# Review of a minibinder against a gammaproteobacterial transcriptional repressor

The binder covered a surface of strands and neighboring loops on a transcriptional repressor from Gammaproteobacteria, where hydrophobic side chains lay among charged and polar groups. All structures and binding effects here were model predictions, and experiments might show something different.

Target sequence: MTAIEKLTQPSQLSCDRFVREAERRRITAISRSQAWKLEKEGRFPPRIKLGSRSVVWRLSDLTQWLDKQAGQHSEDA

Starting binder, 85 residues: NHNSPAEDAAAERDPDGRGHAIVIRMIGRQIRMIRESGMQRMPENRAYLRSNIEILKDVRDDAKSGRQRRQAIRLIRQARALLAQ

Co-folded model of the target and the binder:
Amino acid sequence: MTAIEKLTQPSQLSCDRFVREAERRRITAISRSQAWKLEKEGRFPPRIKLGSRSVVWRLSDLTQWLDKQAGQHSEDA
Amino acid sequence: NHNSPAEDAAAERDPDGRGHAIVIRMIGRQIRMIRESGMQRMPENRAYLRSNIEILKDVRDDAKSGRQRRQAIRLIRQARALLAQ
């Protein structure tokens, strides 16, 4: 099930959730260094720091970023 | 176990505390939605509750204010109660 299909399930809701680094990499298909570079440029959702080594992202922020990238390549639709 | 309005305002103005506040607010809303819908037995909601408990433990352990720590503890208890059903 894709992230979009999961978000449209009749079970409600698209319950937004937090994801950690390994899942963020699977969802966005970019490396940690690429994500960090884009974040510094204001072009990637900022990480949410939970502690000294603990970071997460909101799934909805990542999917919105993916949608923006797809919109930049709309001919590929 | 009172939270003063000044403590709440300071937490919202403190950039170090903003990530914790976002997590607490979003997870709290989502736990409430699961409880109110009665869908706590759905497998994806159970996995979600388990994942959120681990995130809330990080928030509890690193909270910048007592209010945020207590909020994280309360949400952990609520998520566990749903998983027990």
């Amino acid at each position: 099930m894709t992230a979009i299909e999961k978000l449209t399930q009749p079970s409600q809701l698209s319950c937004d959730r937090f994801v950690r680094e390994a899942e963020r990499r699977r969802i966005t298909a970019i490396s940690r260094s690429q994500a960090w570079k884009l974040e510094k440029e204001g072009r990637f959702p900022p990480r949410i720091k939970l502690g000294s080594r603990s970071v997460v992202w909101r799934l909805s922020d990542l999917t919105q970023w993916l949608d923006k990238q797809a919109g930049q390549h709309s001919e590929d639709a | 176990n009172h939270n003063s309005p000044a403590e709440d305002a300071a937490a919202e103005r403190d950039p170090d505390g903003r990530g914790h506040a976002i997590v607490i607010r979003m997870i709290g809303r989502q736990i409430r939605m699961i409880r109110e819908s009665g869908m706590q037995r759905m497998p994806e909601n159970r996995a979600y509750l388990r994942s959120n408990i681990e995130i809330l433990k990080d928030v509890r352990d690193d909270a910048k204010s007592g209010r945020q720590r207590r909020q994280a503890i309360r949400l952990i208890r609520q998520a566990r109660a749903l998983l027990a059903q």

The target's strands contributed I48, K49, L50, G51, S54 and V56, and its loops L13, D16, R17, F18, R20 and R58. The starting binder met this surface with H20, V23, M26, I27, Q30 and M33 from helix 2, and Y48, I55, D58 and D62 from helix 3. Each mutant was made from and compared with the parent sequence, meaning the best design up to that point.

Mutant 1. After E54S and D62N, both in helix 3, the binder showed a large gain in predicted affinity. Binder E54 had only grazed target R20, whereas the serine hydrogen-bonded to it in a shifted pose. Binder N62 lay against target L50 and G51, as the aspartate had. The new hydrogen bond and the removal of a charge beside a leucine may both have helped, but their effects were not separated. Both replacements were carried forward.

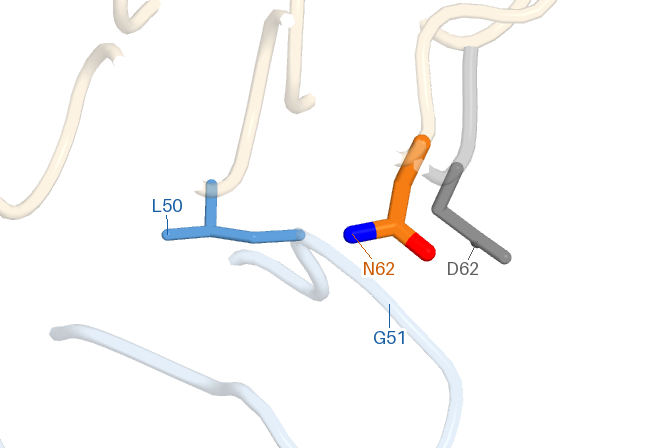
D62N beside target L50 and G51, with the old side chain in gray, the new one in orange and target residues in blue. These views use one predicted model apiece and draw its polar contacts as dashes; only those that persist from model to model count as bonds in the text.

Mutant 2. Carrying M39L in a loop and D58Y in helix 3, the modelled complex appeared far less stable than that of the parent sequence. Binder M39 had made no lasting contact, while D58 had formed a salt bridge with target R20, hydrogen-bonded to target S54 and rested against target L50. Losing that network was a plausible cause, but the mutant could not be placed reliably on the target.

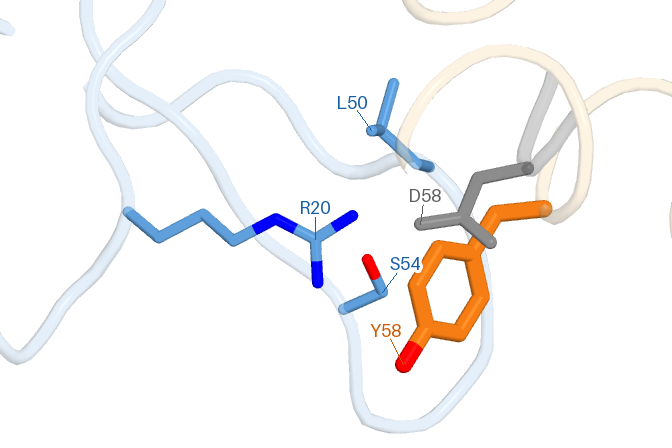
D58Y with target R20, L50 and S54.

Mutant 3. When D58R was applied alone, binding was predicted to weaken greatly. The arginine still touched target L50 and hydrogen-bonded to target S54, but the salt bridge with target R20 was gone. The binder shifted, and its I55 left target V56. A long, positive side chain probably suited the neighborhood of target R20 poorly.

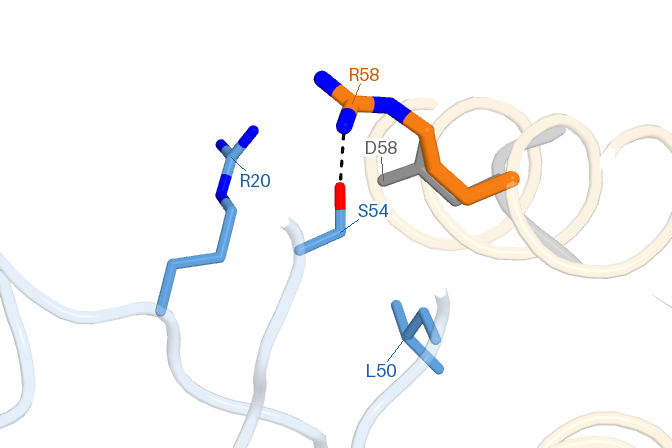
D58R with target R20, L50 and S54.

Mutant 4. Our calculations indicated that G19F with M33L, both in helix 2, disfavored complex formation. Binder G19 had scarcely reached target I48, and the phenylalanine settled against target I48 and K49. Binder M33 had lain on target S14, whereas the leucine only brushed target L13. The pose moved, and either the added ring or the shorter reach at position 33 could have been responsible.

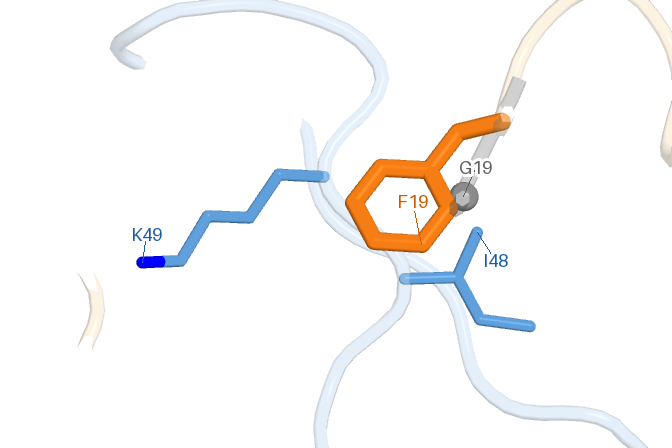
G19F with target I48 and K49.

Mutant 5. With N45H and D58R in helix 3, expected affinity decreased sharply. Binder position 45 went from skimming target S11 to resting on target L13, which binder M33 also reached in the altered pose. Binder R58 put a positive charge close to target R20, where the salt bridge had been. D58R had produced a large loss by itself, so it was probably enough to account for this one.

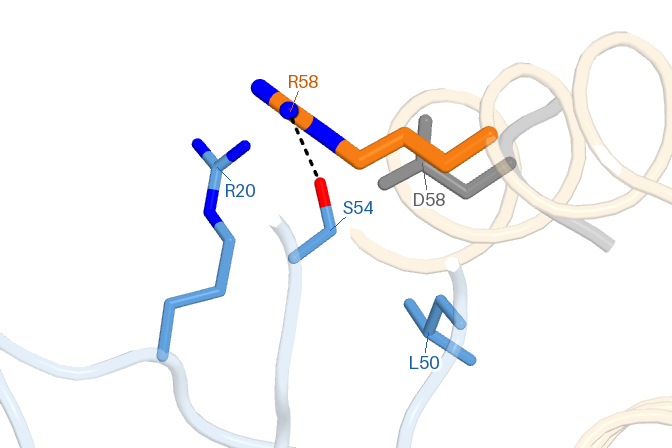
D58R beside target R20, L50 and S54.

Mutant 6. After S54A, the binder showed a loss in predicted affinity relative to the parent sequence. The serine's hydrogen bond to target R20 gave way to a marginal contact, and the pose changed. Since alanine is serine without its hydroxyl, this suggested that the hydroxyl was useful and that small size alone was insufficient.

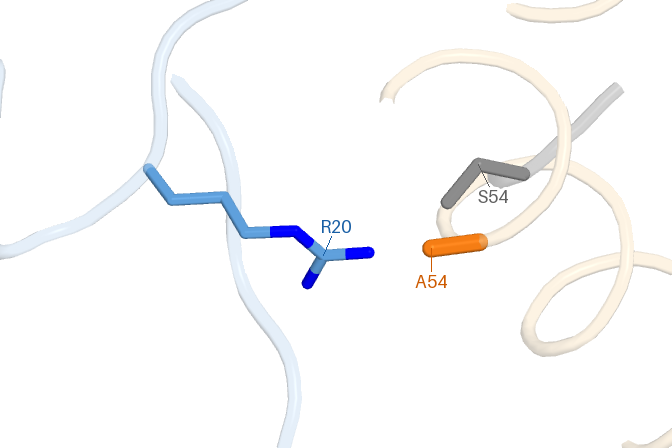
S54A with target R20.

Mutant 7. Carrying I22R and I27K in helix 2, the complex appeared much less stable in the model, and no dependable pose emerged. Binder I22 had been at the fringe of target I48, and binder I27 had packed against target F18. A charge in place of that hydrophobic contact may have been costly, though neither replacement was examined alone.

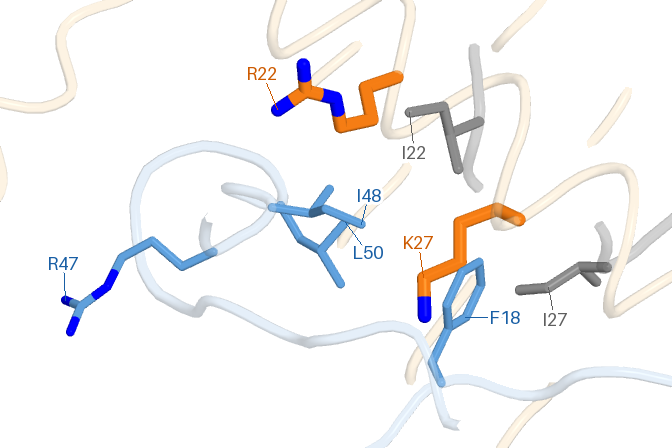
I22R and I27K with target F18, R47, I48 and L50.

Mutant 8. When S54T was applied, the binder's hold on the target was predicted to weaken. Threonine retained a hydroxyl, yet in the shifted pose it hardly touched target R20 and lacked the serine's hydrogen bond. Its extra methyl group may have kept the hydroxyl from turning toward the arginine. As with alanine, the loss accompanied the disappearance of that bond.

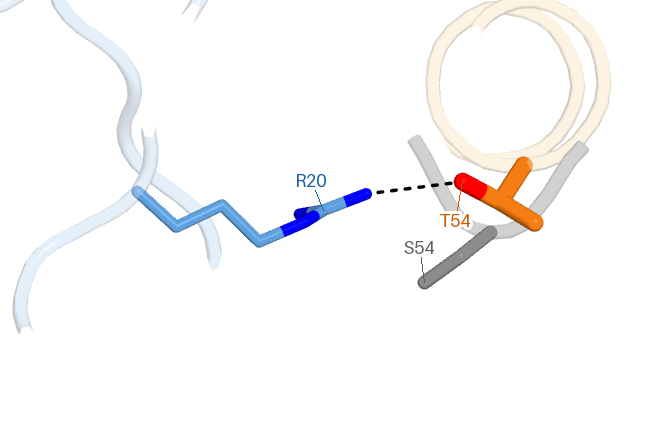
S54T with target R20.

Mutant 9. Our calculations indicated that V23I in helix 2 disfavored complex formation. The valine had sat against target F18 and L50, and the isoleucine kept both and added target I48. The contacts did not explain the loss, although the larger side chain may have fitted the space less comfortably.

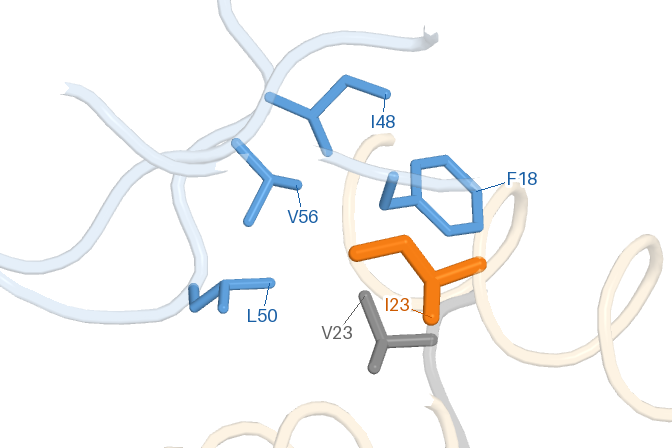
V23I with target F18, I48, L50 and V56.

Mutant 10. With D58L, computed affinity decreased. Leucine lay against target R20, L50 and S54 but could form neither the aspartate's salt bridge nor its side-chain hydrogen bond. As the pose moved, binder V59 gained contact with target L50 and binder I55 lost target V56. Nonpolar packing apparently did not make up for the polar interactions.

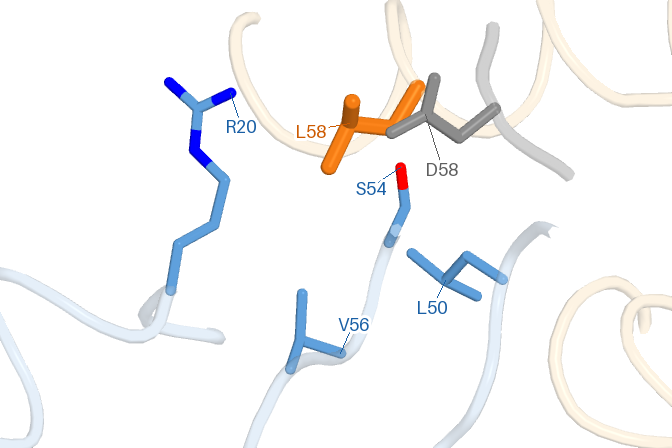
D58L with target R20, L50, S54 and V56.

Mutant 11. After I27K and D58N, the binder showed a large loss in predicted affinity and had no trustworthy placement. One replacement put a charge where isoleucine had met target F18, and the other removed the charge that had paired with target R20. Both mutants containing I27K had now fared very poorly, which cast suspicion on the lysine without isolating its effect.

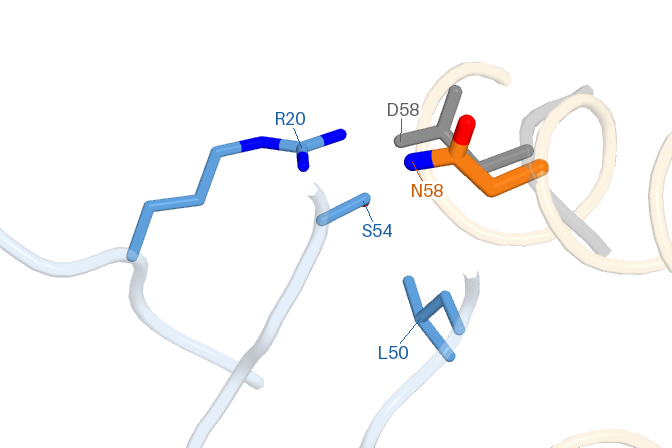
D58N with target R20, L50 and S54, the mutant laid onto the pose of the parent sequence.

Mutant 12. Carrying H20D in helix 2, the modelled complex appeared less stable than that of the parent sequence. The histidine had leaned on target L50 and hydrogen-bonded to its backbone, whereas the aspartate bonded to the backbone of target G51. In the new pose, binder D58 and N62 reached target S52, and binder M33 reached target L13. These gains seemingly did not offset the losses, which included binder M26 on target D16, binder I55 on target V56 and the bond from binder S54 to target R20.

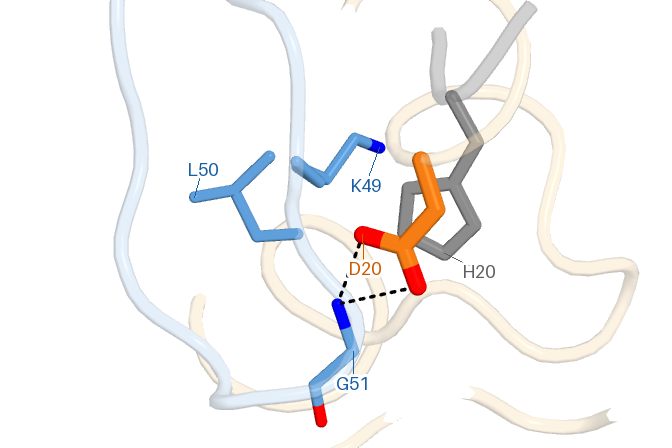
H20D with target K49, L50 and G51.

Mutant 13. When H20N was applied, binding was expected to weaken. Asparagine also traded target L50 for the backbone of target G51, and binder D58 and N62 again met target S52. Binder S54 lost its bond to target R20, while binder I55 and N62 left target V56 and L50, respectively. A neutral residue thus behaved much like the acidic one, suggesting that histidine's shape and reach mattered more than the charge of its replacement.

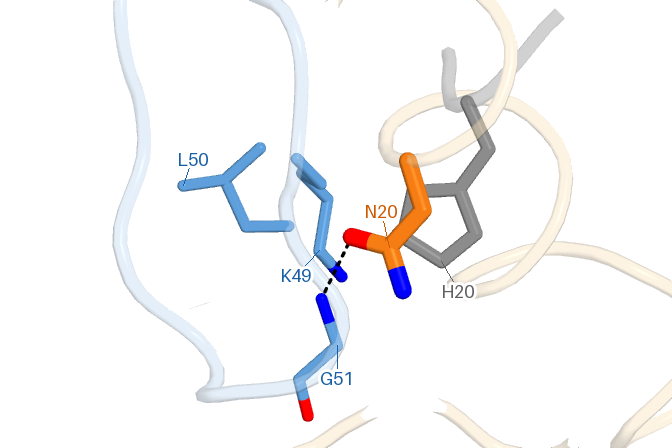
H20N with target K49, L50 and G51.

Mutant 14. Our calculations indicated that M33Q with D58P disfavored complex formation. Binder position 33 exchanged its packing against target S14 for glancing contacts with target L13 and C15. The proline touched target L50 and S54 without the aspartate's polar bonds, and may have strained helix 3. The shifted binder also lost the bond from its S54 to target R20 and the contact of its N62 with target L50. Each replacement's share remained unresolved.

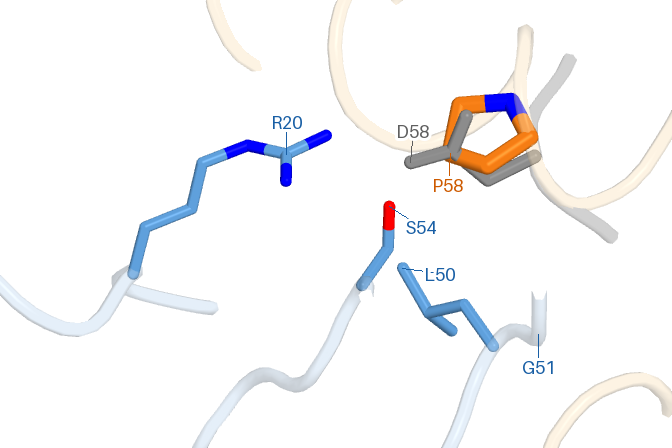
D58P with target R20, L50, G51 and S54.

Mutant 15. With V23M in helix 2 and Y48H in helix 3, predicted affinity fell steeply, and the binder's position on the target became uncertain. Binder V23 had contacted target F18 and L50, and binder Y48 had contacted target R17. Crowding by methionine would agree with the V23I result, but the histidine could also have contributed.

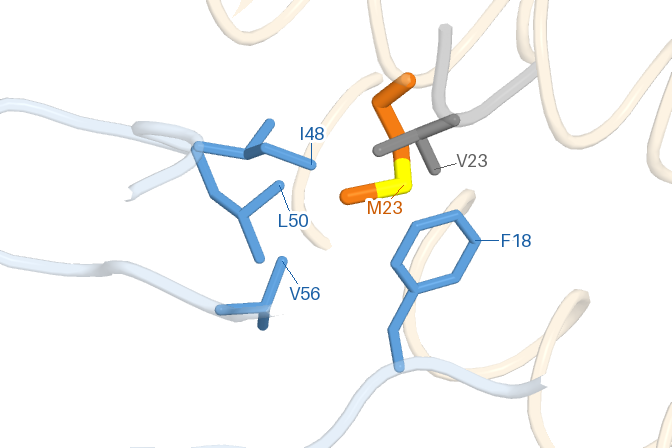
V23M with target F18, I48, L50 and V56.

Mutant 16. After Y48L alone, the binder showed a large gain in predicted affinity over the parent sequence. Leucine rested against target R17 just as tyrosine had, so the contacts offered no clear explanation. The pose did shift, and a smaller side chain that favors helices may have let the binder seat better. Y48L was carried forward.

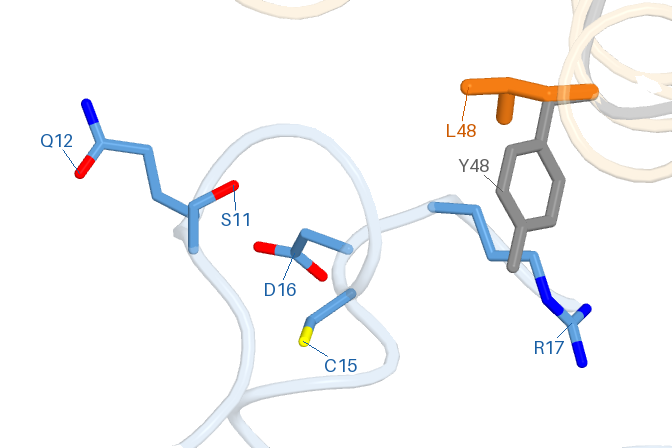
Y48L with target S11, Q12, C15, D16 and R17.

Mutant 17. Carrying D16E in binder helix 2, the modelled complex appeared more stable than that of the updated parent sequence. The aspartate had made no persistent contact, whereas the glutamate lay along target K49, L50 and G51. Because the charge was unchanged, the benefit probably came from the extra methylene, which let the side chain reach the strand. D16E joined the parent sequence.

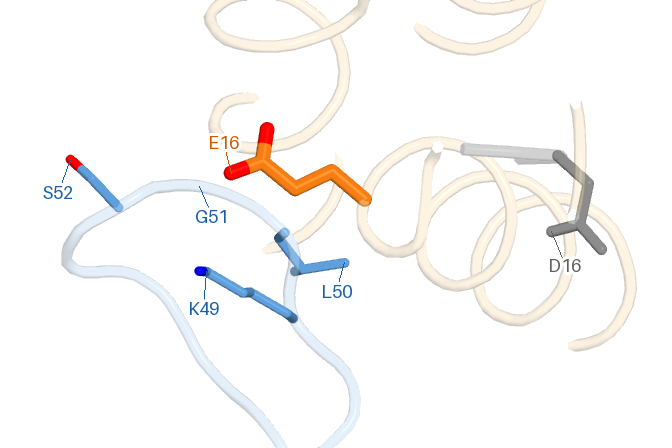
D16E with target K49, L50, G51 and S52, the old binder laid onto the new pose.

Mutant 18. With S37D in helix 2, expected affinity stayed about the same. The serine had only brushed target L13, and the aspartate came just within reach of target P10. This position seemed too peripheral for the added charge to matter, and the replacement was not kept.

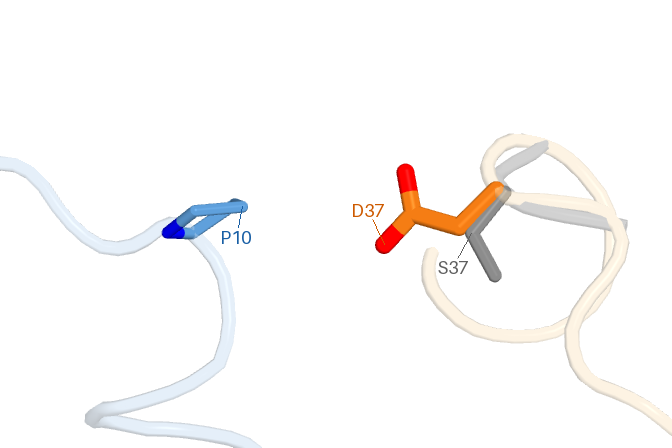
S37D with target P10, the old binder laid onto the new pose.

The best design overall was mutant 17, which combined D16E, Y48L, E54S and D62N. It was predicted to bind far better than the starting binder, and its interface was modelled with confidence.

Final sequence: NHNSPAEDAAAERDPEGRGHAIVIRMIGRQIRMIRESGMQRMPENRALLRSNISILKDVRDNAKSGRQRRQAIRLIRQARALLAQ

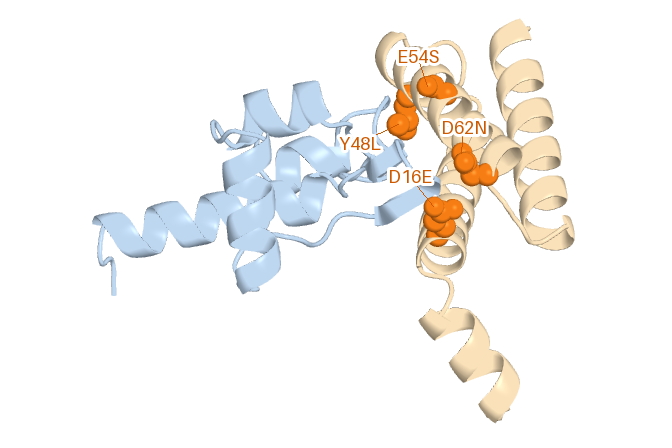
The whole final complex, with the target in pale blue, the binder in pale orange and the side chains that differ from the start as orange spheres.

The predictions favored a binder that surrounded target F18 with hydrophobic side chains, namely I22, V23, M26, I27 and I55, with I55 also reaching target V56. Valine was preferred to the larger isoleucine at binder position 23. Along the target's loop, binder Q30 bonded to the backbone of target D16 and binder M33 covered target L13, although neither was varied alone. On the strand around target L50, the predictions favored histidine at binder position 20 and glutamate at 16, accompanied by asparagine at 62, whose separate value was unknown. Target R20 was best served by aspartate at binder position 58 and serine at 54, and leucine was strongly preferred to tyrosine at binder position 48.

The models argued against removing or, especially, reversing the charge at binder position 58, against alanine or threonine at 54, and against shorter polar residues at 20. Lysine at 27, methionine at 23 and phenylalanine at 19 also looked risky, on the weaker evidence of paired replacements. Added contacts did not reliably improve predicted binding, which seemed to depend on a close hydrophobic fit at target F18 and intact polar bonds to target R20 and the backbone of target L50.